Target, a transporter from Pseudomonadota (possibly a single domain of it): MSTPETPPPAPPASKPTQPRNPLHGVTLEAMVVGLADYFGWDELGQQIPIRCFQIDPSVGSSLKFLRKTPWAREKVESLYLFMLRDQRRNAQD

Starting binder, a 126-residue nanobody (VHH): QVQLVESGGGLVQAGGSLRLSCAASGRTIRDFRMGWFRQAPGKEREIVGAINLYVNLIYYADSVRGRVTISRDYAQNTVYLQMNSLKPEDTAVYYCAAVDIDRLRNRPLPSAYDYWGQGTQVTVSS

Structure prediction before any mutation:
């Protein structure tokens, strides 16, 4: 039901990177760890309902799946952008 | 396998500042999310803030936002909590906690952390 409606920063004009990240310079690993840190693995698996987040999740198993699954990487990238916006709001006065 | 020791607590007047330290031994802090928690008498332990040292992400609870800063010193394997503009309501025992990045769970919950220090008392007088 929830969709990210506000992708606020323009993604960098991109060279392909592996993993892809519209906030240039951020690796897939950093996005996964950042999301797991922010949400916890349980909530992350609710936000992005894929097996690697729901069944015995770990950084390693998640990267293995995401590296071969472009649609899942796109969901991770979108949620990561949402997280960054939420963190900036949380860090203000 | 990792041991955490808090220091820097004490008595301070309202409006004052304190810096708490959490020295880790046994393992590098680089592989952890480190959390700062506090527990006032008769209350549940609550998160103050956390730092994920693997990706350098920092979180602060709303109740302390704008008044605290978390930092680290890798050479001393230590994480700090700088607290400013202290209020009597900040009186509590402050705890340092850690969890490996492969075991991350819901960040604000004390059950999300596997290692704990003994705590350091912070008392803010009016």

Residues are numbered sequentially along each chain, without an antibody numbering scheme. The starting nanobody sits against a helical stretch of the target that includes E29, A30, V33, A36 and D37, and it also reaches target V59. Target D37 forms salt bridges with binder R33 in CDR1 and R107 in CDR3, and accepts a hydrogen bond from N52 in CDR2. Also in CDR2, Y54 lies against target E29 and V33, and V55 against A30 and V33. In CDR3, L104 rests on target A36 and D37, while D102 hydrogen-bonds to the backbone of V59.

All structures and binding outcomes described here come from a structure prediction model, and none has been measured. Every edit is made in the binder, and each mutant is built on and compared with the best design so far.

## Mutant 1: N106Y + R107F

The predicted effect of N106Y + R107F, both in CDR3, is strongly negative. Beforehand, binder N106 has no stable contact and R107 pairs with target D37. The model cannot place the mutant with confidence, so its new contacts are unknown. Phenylalanine cannot replace a salt bridge, which may contribute, but the tyrosine could share the blame. The starting design is retained.

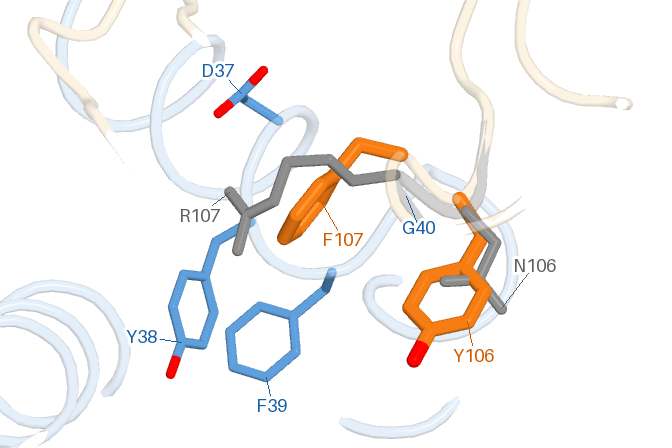
N106Y + R107F overlaid on the earlier pose near target D37, Y38, F39 and G40, with old side chains in gray, new ones in orange and target residues in blue. Each close-up shows one of several predicted models, with close polar atoms joined by dashes; the text goes by what most predictions agree on, which may be fewer bonds.

## Mutant 2: N106R

N106R is expected to enhance affinity. Where the asparagine has no lasting partner, the arginine forms a salt bridge with target E43. Its length and positive charge appear to let CDR3 reach an acidic group that it was not using. This mutant becomes the best design so far.

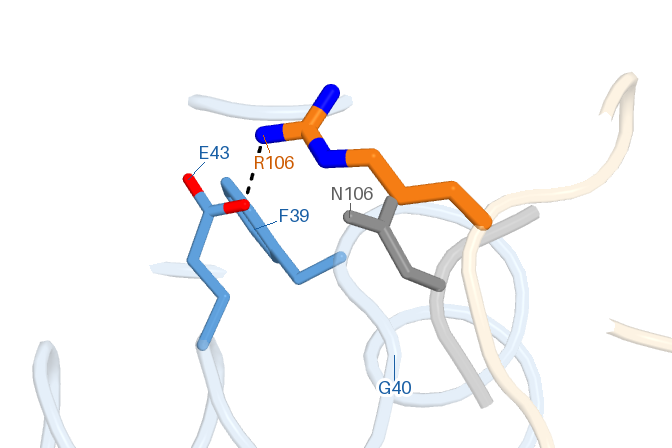
N106R with target F39, G40 and E43.

## Mutant 3: I101K + D102N

I101K + D102N ranks far worse and is discarded. In the best design so far, these CDR3 residues both hydrogen-bond to target W41 through their backbones. The I101 side chain lies against target V33 and V59, while D102 touches S58 and bonds to the V59 backbone. No reliable pose emerges for the mutant. Lysine would bring a charge between nonpolar valines, and asparagine would remove a charge that suits a backbone NH group, so either edit could be responsible.

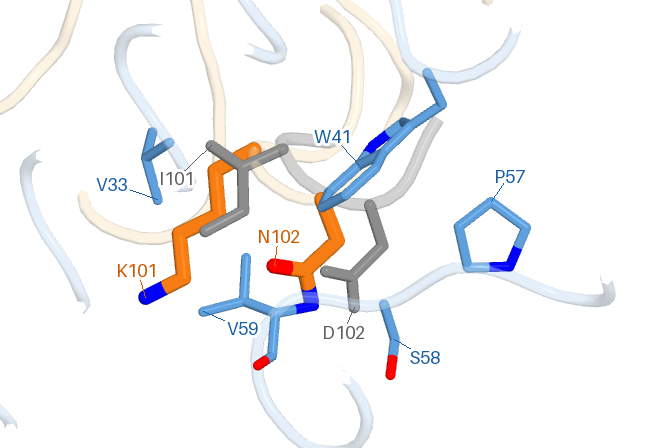
I101K + D102N overlaid on the earlier pose near target V33, W41, S58 and V59.

## Mutant 4: D102F + R103S + L104D

The CDR3 mutant D102F + R103S + L104D is predicted to bind much more weakly and is dropped. Binder R103 only grazes target W41, but L104 covers A36 and D37 and shares a backbone-to-backbone hydrogen bond with W41. The mutant's placement is too uncertain to interpret. In chemical terms, F102 has no side-chain group to bond with the V59 backbone, and D104 would set a negative charge beside target D37. The individual effects cannot be separated.

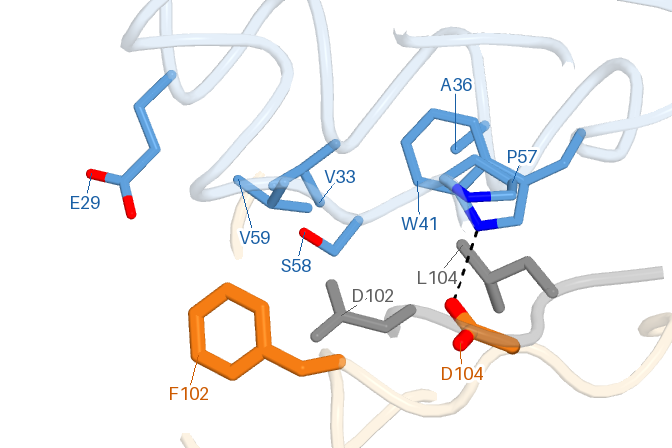
The D102F and L104D edits with target V33, A36, W41, S58 and V59.

## Mutant 5: L104F

On its own, L104F is predicted to be very harmful. The leucine fits against target A36 and D37, whereas the phenylalanine version yields no trustworthy complex. Both residues are hydrophobic, so size and shape are the likely issue: a rigid ring may not fit while the backbone stays close enough to bond with target W41. L104 stays.

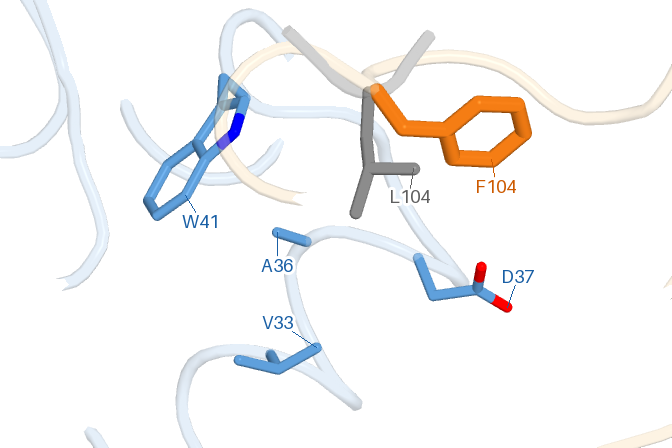
L104F overlaid on the earlier pose near target V33, A36, D37 and W41.

## Mutant 6: D102T

D102T is expected to reduce affinity sharply. The threonine keeps none of the aspartate's contacts with target W41, S58 and V59, and the nanobody shifts position. Binder R106 now pairs with target D86 and R107 meets Y38, but binder Y54 leaves E29 and V33. These new contacts evidently do not compensate, which suggests that D102 helps fix the orientation of the whole binder. The edit is rejected.

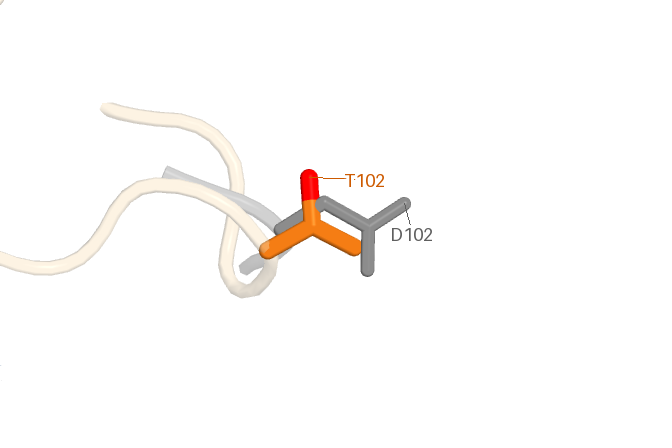
D102T with the old binder overlaid on the new pose, where no target residue is near enough to be drawn.

## Mutant 7: Y54K + L104I

Y54K + L104I, spanning CDR2 and CDR3, ranks much worse and is not kept. Binder Y54 originally hydrogen-bonds to target E29 and lies across E29 and V33, with L104 on A36 and D37. The model finds no convincing arrangement for the mutant. Lysine could in principle pair with E29 but lacks the ring's flat surface, and isoleucine branches closer to the backbone than leucine does. Either change might disturb the fit.

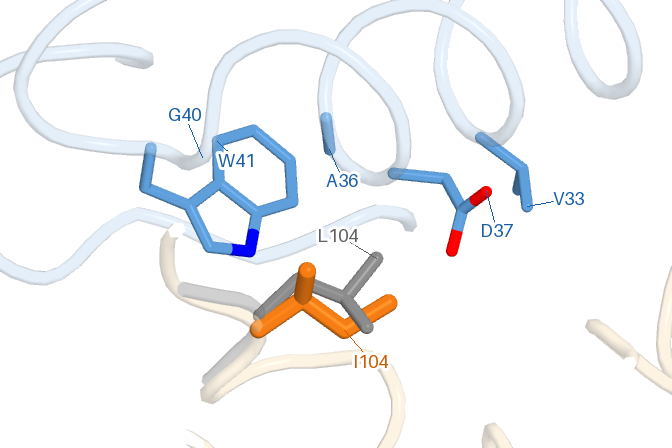
The L104I edit with target V33, A36, D37, G40 and W41.

## Mutant 8: L53G + Y54F + L57R

The CDR2 mutant L53G + Y54F + L57R is predicted to bind much more tightly. Binder L57 only brushes target G34 and D37. R57 instead forms a salt bridge with D37, lies along G34, D37, Y38 and M83, and hydrogen-bonds to Q87. F54 still covers target E29 and V33 without the tyrosine's hydrogen bond, and position 53 has no steady contact before or after. Elsewhere, binder Y59 and R106 pick up target D93.

The arginine shows the clearest structural gain, although this comparison cannot assign it the credit. It does suggest that the hydroxyl at position 54 is dispensable. All three edits are carried forward.

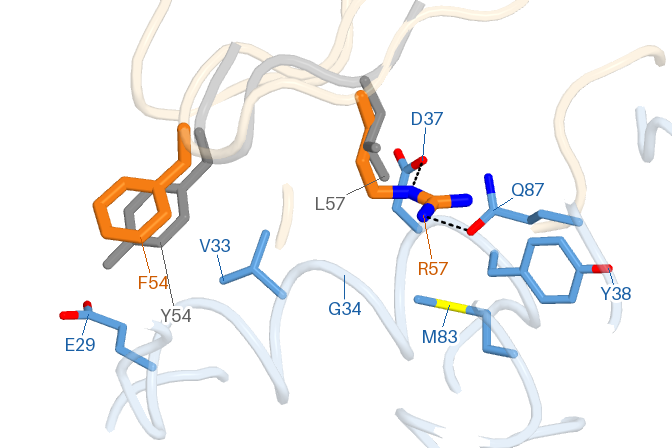
The Y54F and L57R edits with target E29, V33, G34, D37, Y38, M83 and Q87.

## Mutant 9: D102S + R103G

For D102S + R103G, the predicted effect is large and negative. S102 preserves the backbone hydrogen bond to target W41 but loses the contact with S58 and the bond to V59. Position 103 remains marginal to W41, and binder Y59 and R106 let go of target D93. As with threonine, a small hydroxyl side chain seems a poor substitute for the carboxylate, though glycine may also loosen the loop. Neither edit is adopted.

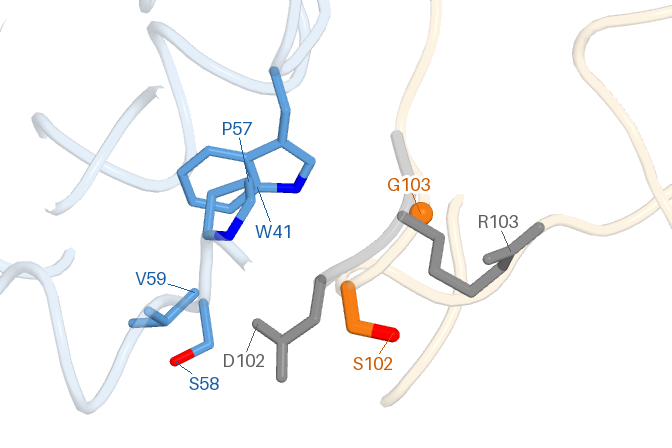
D102S + R103G with target W41, P57, S58 and V59.

## Mutant 10: N52H + I101V + D102R

N52H + I101V + D102R is expected to reduce affinity greatly and is set aside. The original residues all engage the target: N52 bonds to D37, I101 touches V59, and D102 holds S58 and V59. Without a dependable pose, the cause remains open. Histidine is bulkier than asparagine, valine has less reach than isoleucine, and arginine reverses the charge at a position that has already proved sensitive.

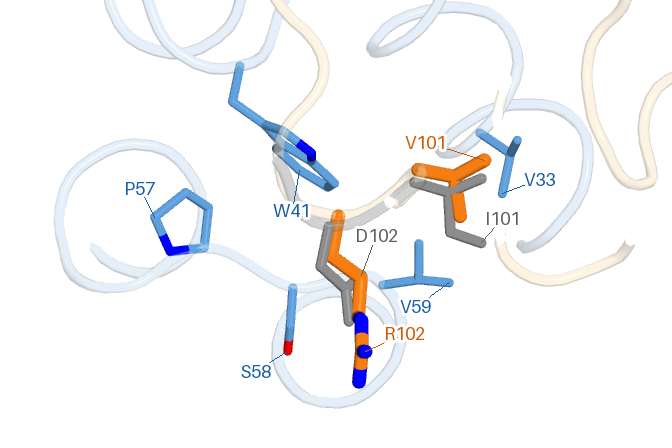
The I101V and D102R edits overlaid on the earlier pose near target V33, W41, S58 and V59.

## Mutant 11: Y59W + R105N + R106Y

Y59W + R105N + R106Y ranks worse. In CDR2, binder Y59 rests on target Q92 and D93, whereas W59 finds no regular partner. Position 105 only skims target G40 with either residue. Y106 gives up the arginine's salt bridge to D93 for a glancing approach to F39 and G40, and binder R107 loses its salt bridge to D37. Weaker charge pairing is a plausible explanation, alongside the lost packing at position 59. The best design so far is unchanged.

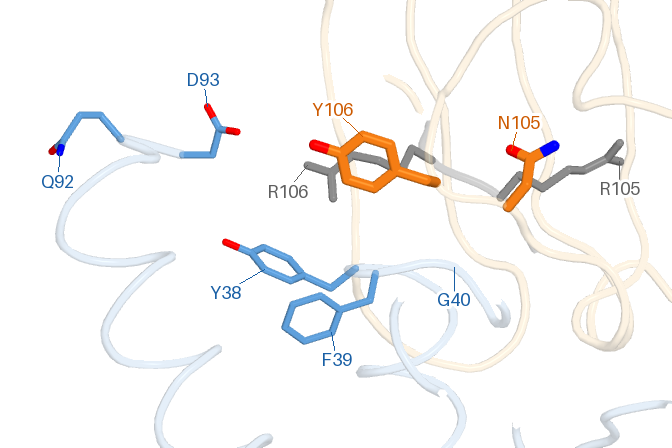
The R105N and R106Y edits with target Y38, F39, G40, Q92 and D93.

## Mutant 12: F54L + R103F + R107L

The combination F54L + R103F + R107L is predicted to be highly harmful and is discarded. L54 hardly reaches target E29 and V33, which the phenylalanine covers, and F103 is as peripheral to W41 as the arginine. L107 loses the salt bridge and backbone-directed hydrogen bond to target D37, along with the contact to D93. The pose moves, reducing binder N52's contact with D37 and taking R57 off M83 and Q87. The missing ring and the missing charge could both contribute.

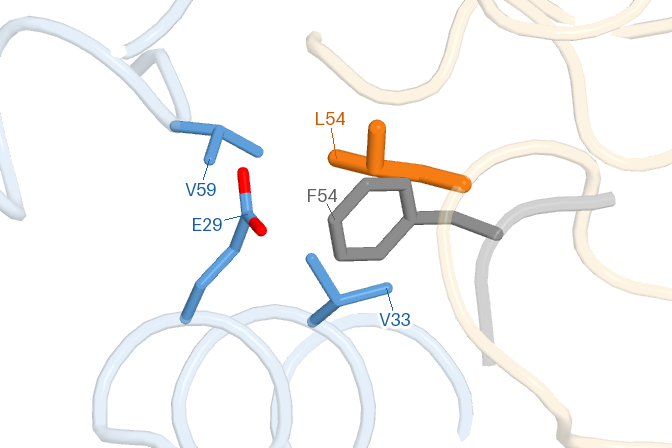
The F54L edit with target E29, V33 and V59.

## Mutant 13: N56G + A112G

N56G + A112G has a positive predicted effect. Neither position, in CDR2 and CDR3 respectively, makes steady contact with the target before or after. The differences lie elsewhere: binder R106 settles against target F39 and E43, with a salt bridge to E43, while R57 gives up G34, M83 and Q87 but keeps D37 and Y38. Glycine may allow the loops to adopt more favorable conformations, but the contacts do not directly explain the gain. This mutant is now the best design so far.

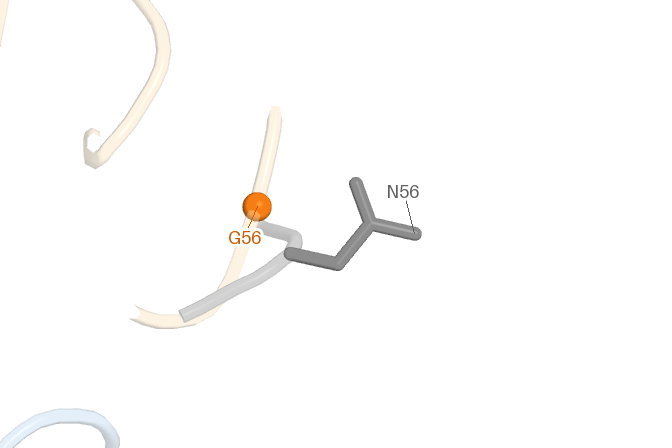
The N56G edit, with no target residue near enough to be drawn.

## Mutant 14: I101L

I101L is predicted to bind far more weakly. The backbone bond to target W41 survives, but the side chain now touches V33 instead of V59. Binder R57 loses its salt bridge to target D37 as R107 gains one, and R106 no longer lies against F39 and E43. Because the two residues are isomers, the result points to a need for isoleucine's particular shape. I101 is retained.

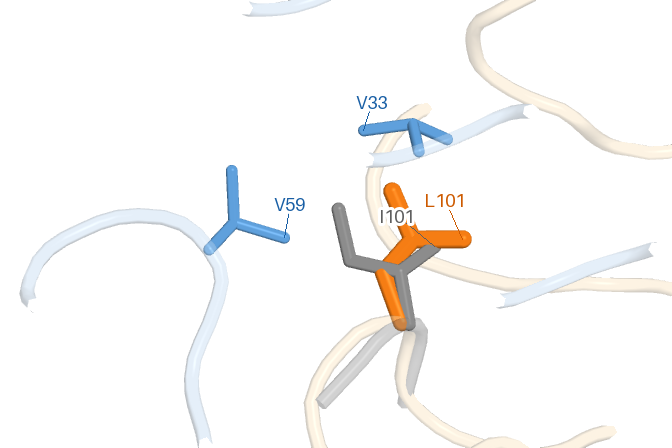
I101L with target V33 and V59.

## Mutant 15: L104R

L104R ranks far below the best design so far and is rejected. The leucine's packing against target A36 and D37 gives way to a complex that the model cannot settle. Although D37 is acidic, a nearby arginine is not automatically useful. Together with L104F, this suggests a confined space that suits leucine and has little room for a larger side chain.

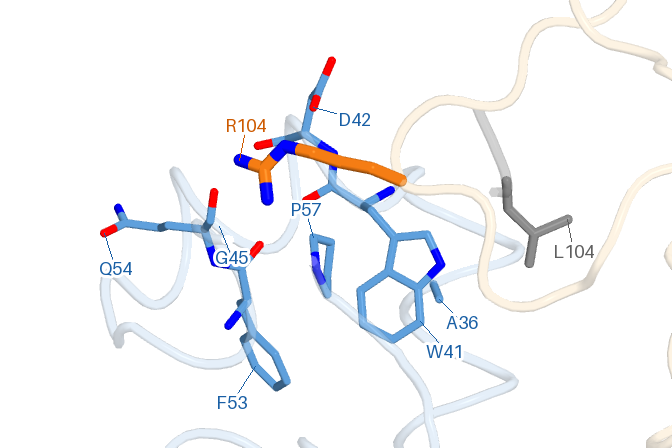
L104R overlaid on the earlier pose near target A36, W41, D42, F53 and P57.

## Mutant 16: I101D

The predicted effect of I101D is strongly negative, so it is not carried forward. Isoleucine offers a nonpolar surface to target V59, and the aspartate mutant has no credible pose. Burying a carboxylate there would probably be costly. Since leucine also fares poorly, the position appears to need both hydrophobicity and a matching shape.

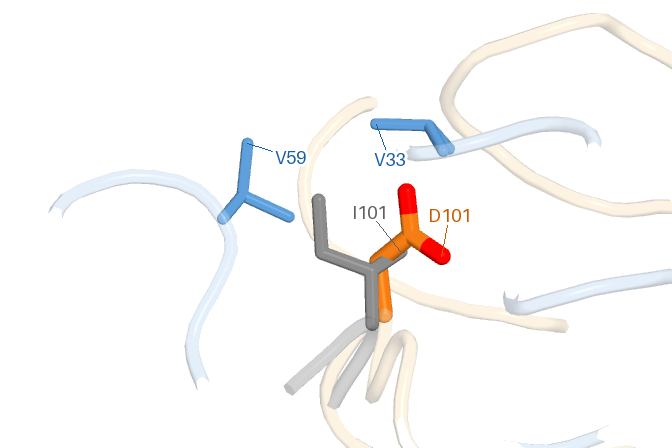
I101D overlaid on the earlier pose near target V33 and V59.

## Mutant 17: R57N

R57N is expected to reduce affinity substantially. The arginine lies along target D37 and Y38 and engages both the carboxylate and the backbone of D37, whereas asparagine manages only hydrogen bonding to D37. Binder R33 also loses its bond to the D37 backbone, and R106 its packing on F39 and E43. A renewed salt bridge from R107 to D37 does not make up the difference. This single edit supports a major role for R57, which stays.

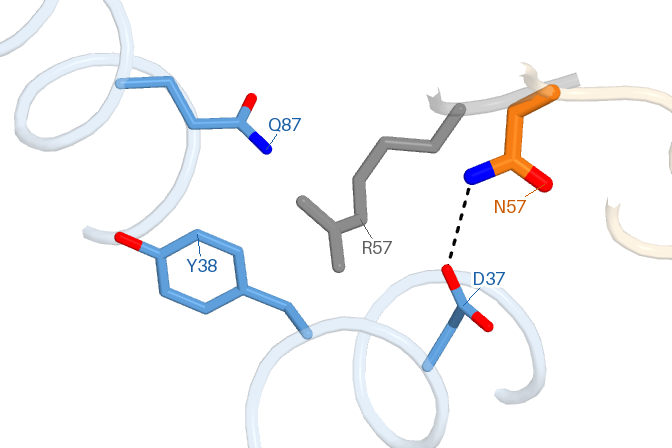
R57N with target D37, Y38 and Q87.

## Mutant 18: R57L + R106N

R57L + R106N, which restores two starting residues, ranks worse and is dropped. L57 still touches target D37 and Y38 but offers no salt bridge or side-chain hydrogen bond, and N106 loses hold of F39 and E43. Binder R107 again pairs with D37, while R33 loses its bond to that residue's backbone. The decline is smaller than for R57N, hinting that nonpolar contact with Y38 is part of arginine's value at position 57, although the second edit complicates the comparison.

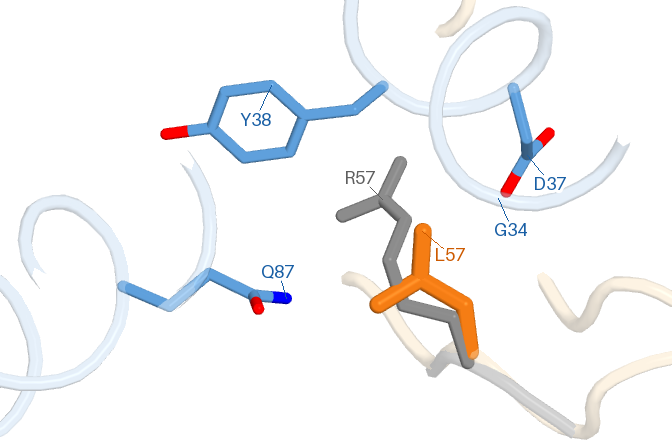
The R57L edit with target G34, D37, Y38 and Q87.

## Mutant 19: V55L

V55L, in CDR2, is predicted to be harmful. Valine sits against target A30, V33 and G34, and leucine keeps only A30 and V33. Packing is also lost between binder R57 and target Y38, I101 and V59, and R106 and F39, although R107 regains its salt bridge to D37. The longer side chain may hold the binder slightly away from a flat part of the helix. V55 is kept.

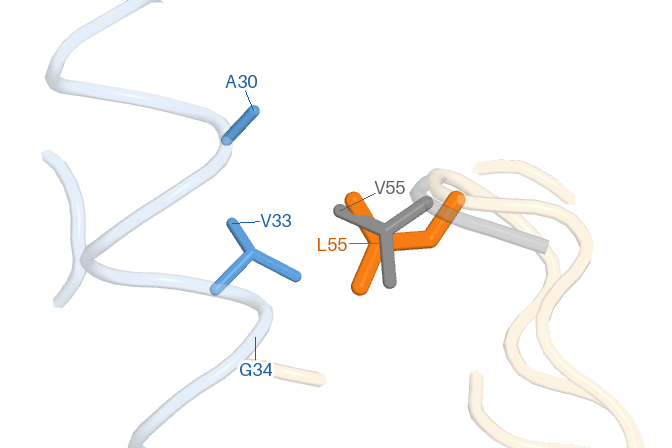
V55L with target A30, V33 and G34.

## The final design

The best design overall is mutant 13, which carries L53G + Y54F + N56G + L57R + N106R + A112G. It ranks far better than the starting nanobody, and its interface is predicted with confidence.

Final sequence: QVQLVESGGGLVQAGGSLRLSCAASGRTIRDFRMGWFRQAPGKEREIVGAINGFVGRIYYADSVRGRVTISRDYAQNTVYLQMNSLKPEDTAVYYCAAVDIDRLRRRPLPSGYDYWGQGTQVTVSS

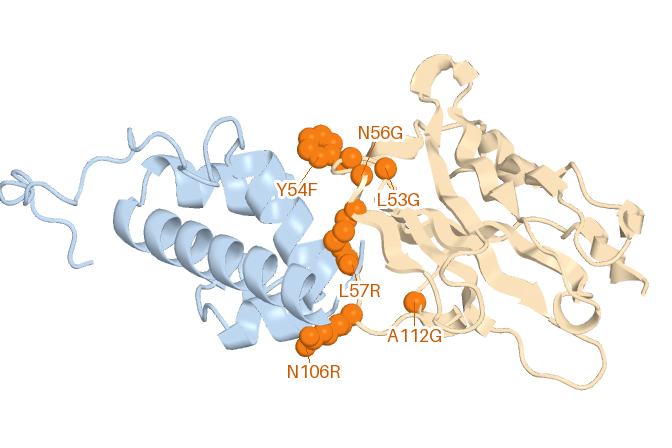
The final complex, with the target in pale blue, the binder in pale orange and side chains that differ from the start as orange spheres.

## What this target wants from a binder

The predictions favor a cluster of hydrogen-bond donors and positive charges around target D37, supplied by binder R33, N52 and R57. Arginine suits position 57 apparently because it pairs with D37 while lying against Y38. Another arginine, at position 106, reaches target E43 and F39. The salt bridge from R107 comes and goes, and regaining it does not rescue any mutant.

Along the helix, the predictions favor an aromatic ring at binder position 54 over target E29 and V33, and a compact valine at 55 against A30, V33 and G34. Glycines at 53, 56 and 112 accompany predicted gains, but none is tested alone.

The least tolerant region is the CDR3 segment whose backbone bonds to target W41. The predictions favor isoleucine at 101 against V59, aspartate at 102 beside S58 and the V59 backbone, and leucine at 104 over A36 and D37. Every mutant that alters one of these ranks far worse, even with a change as conservative as I101L. The changes to avoid are a charge at 101 or 104, extra bulk at 55 or 104, loss of the carboxylate at 102, and removal of the arginines at 57 and 106.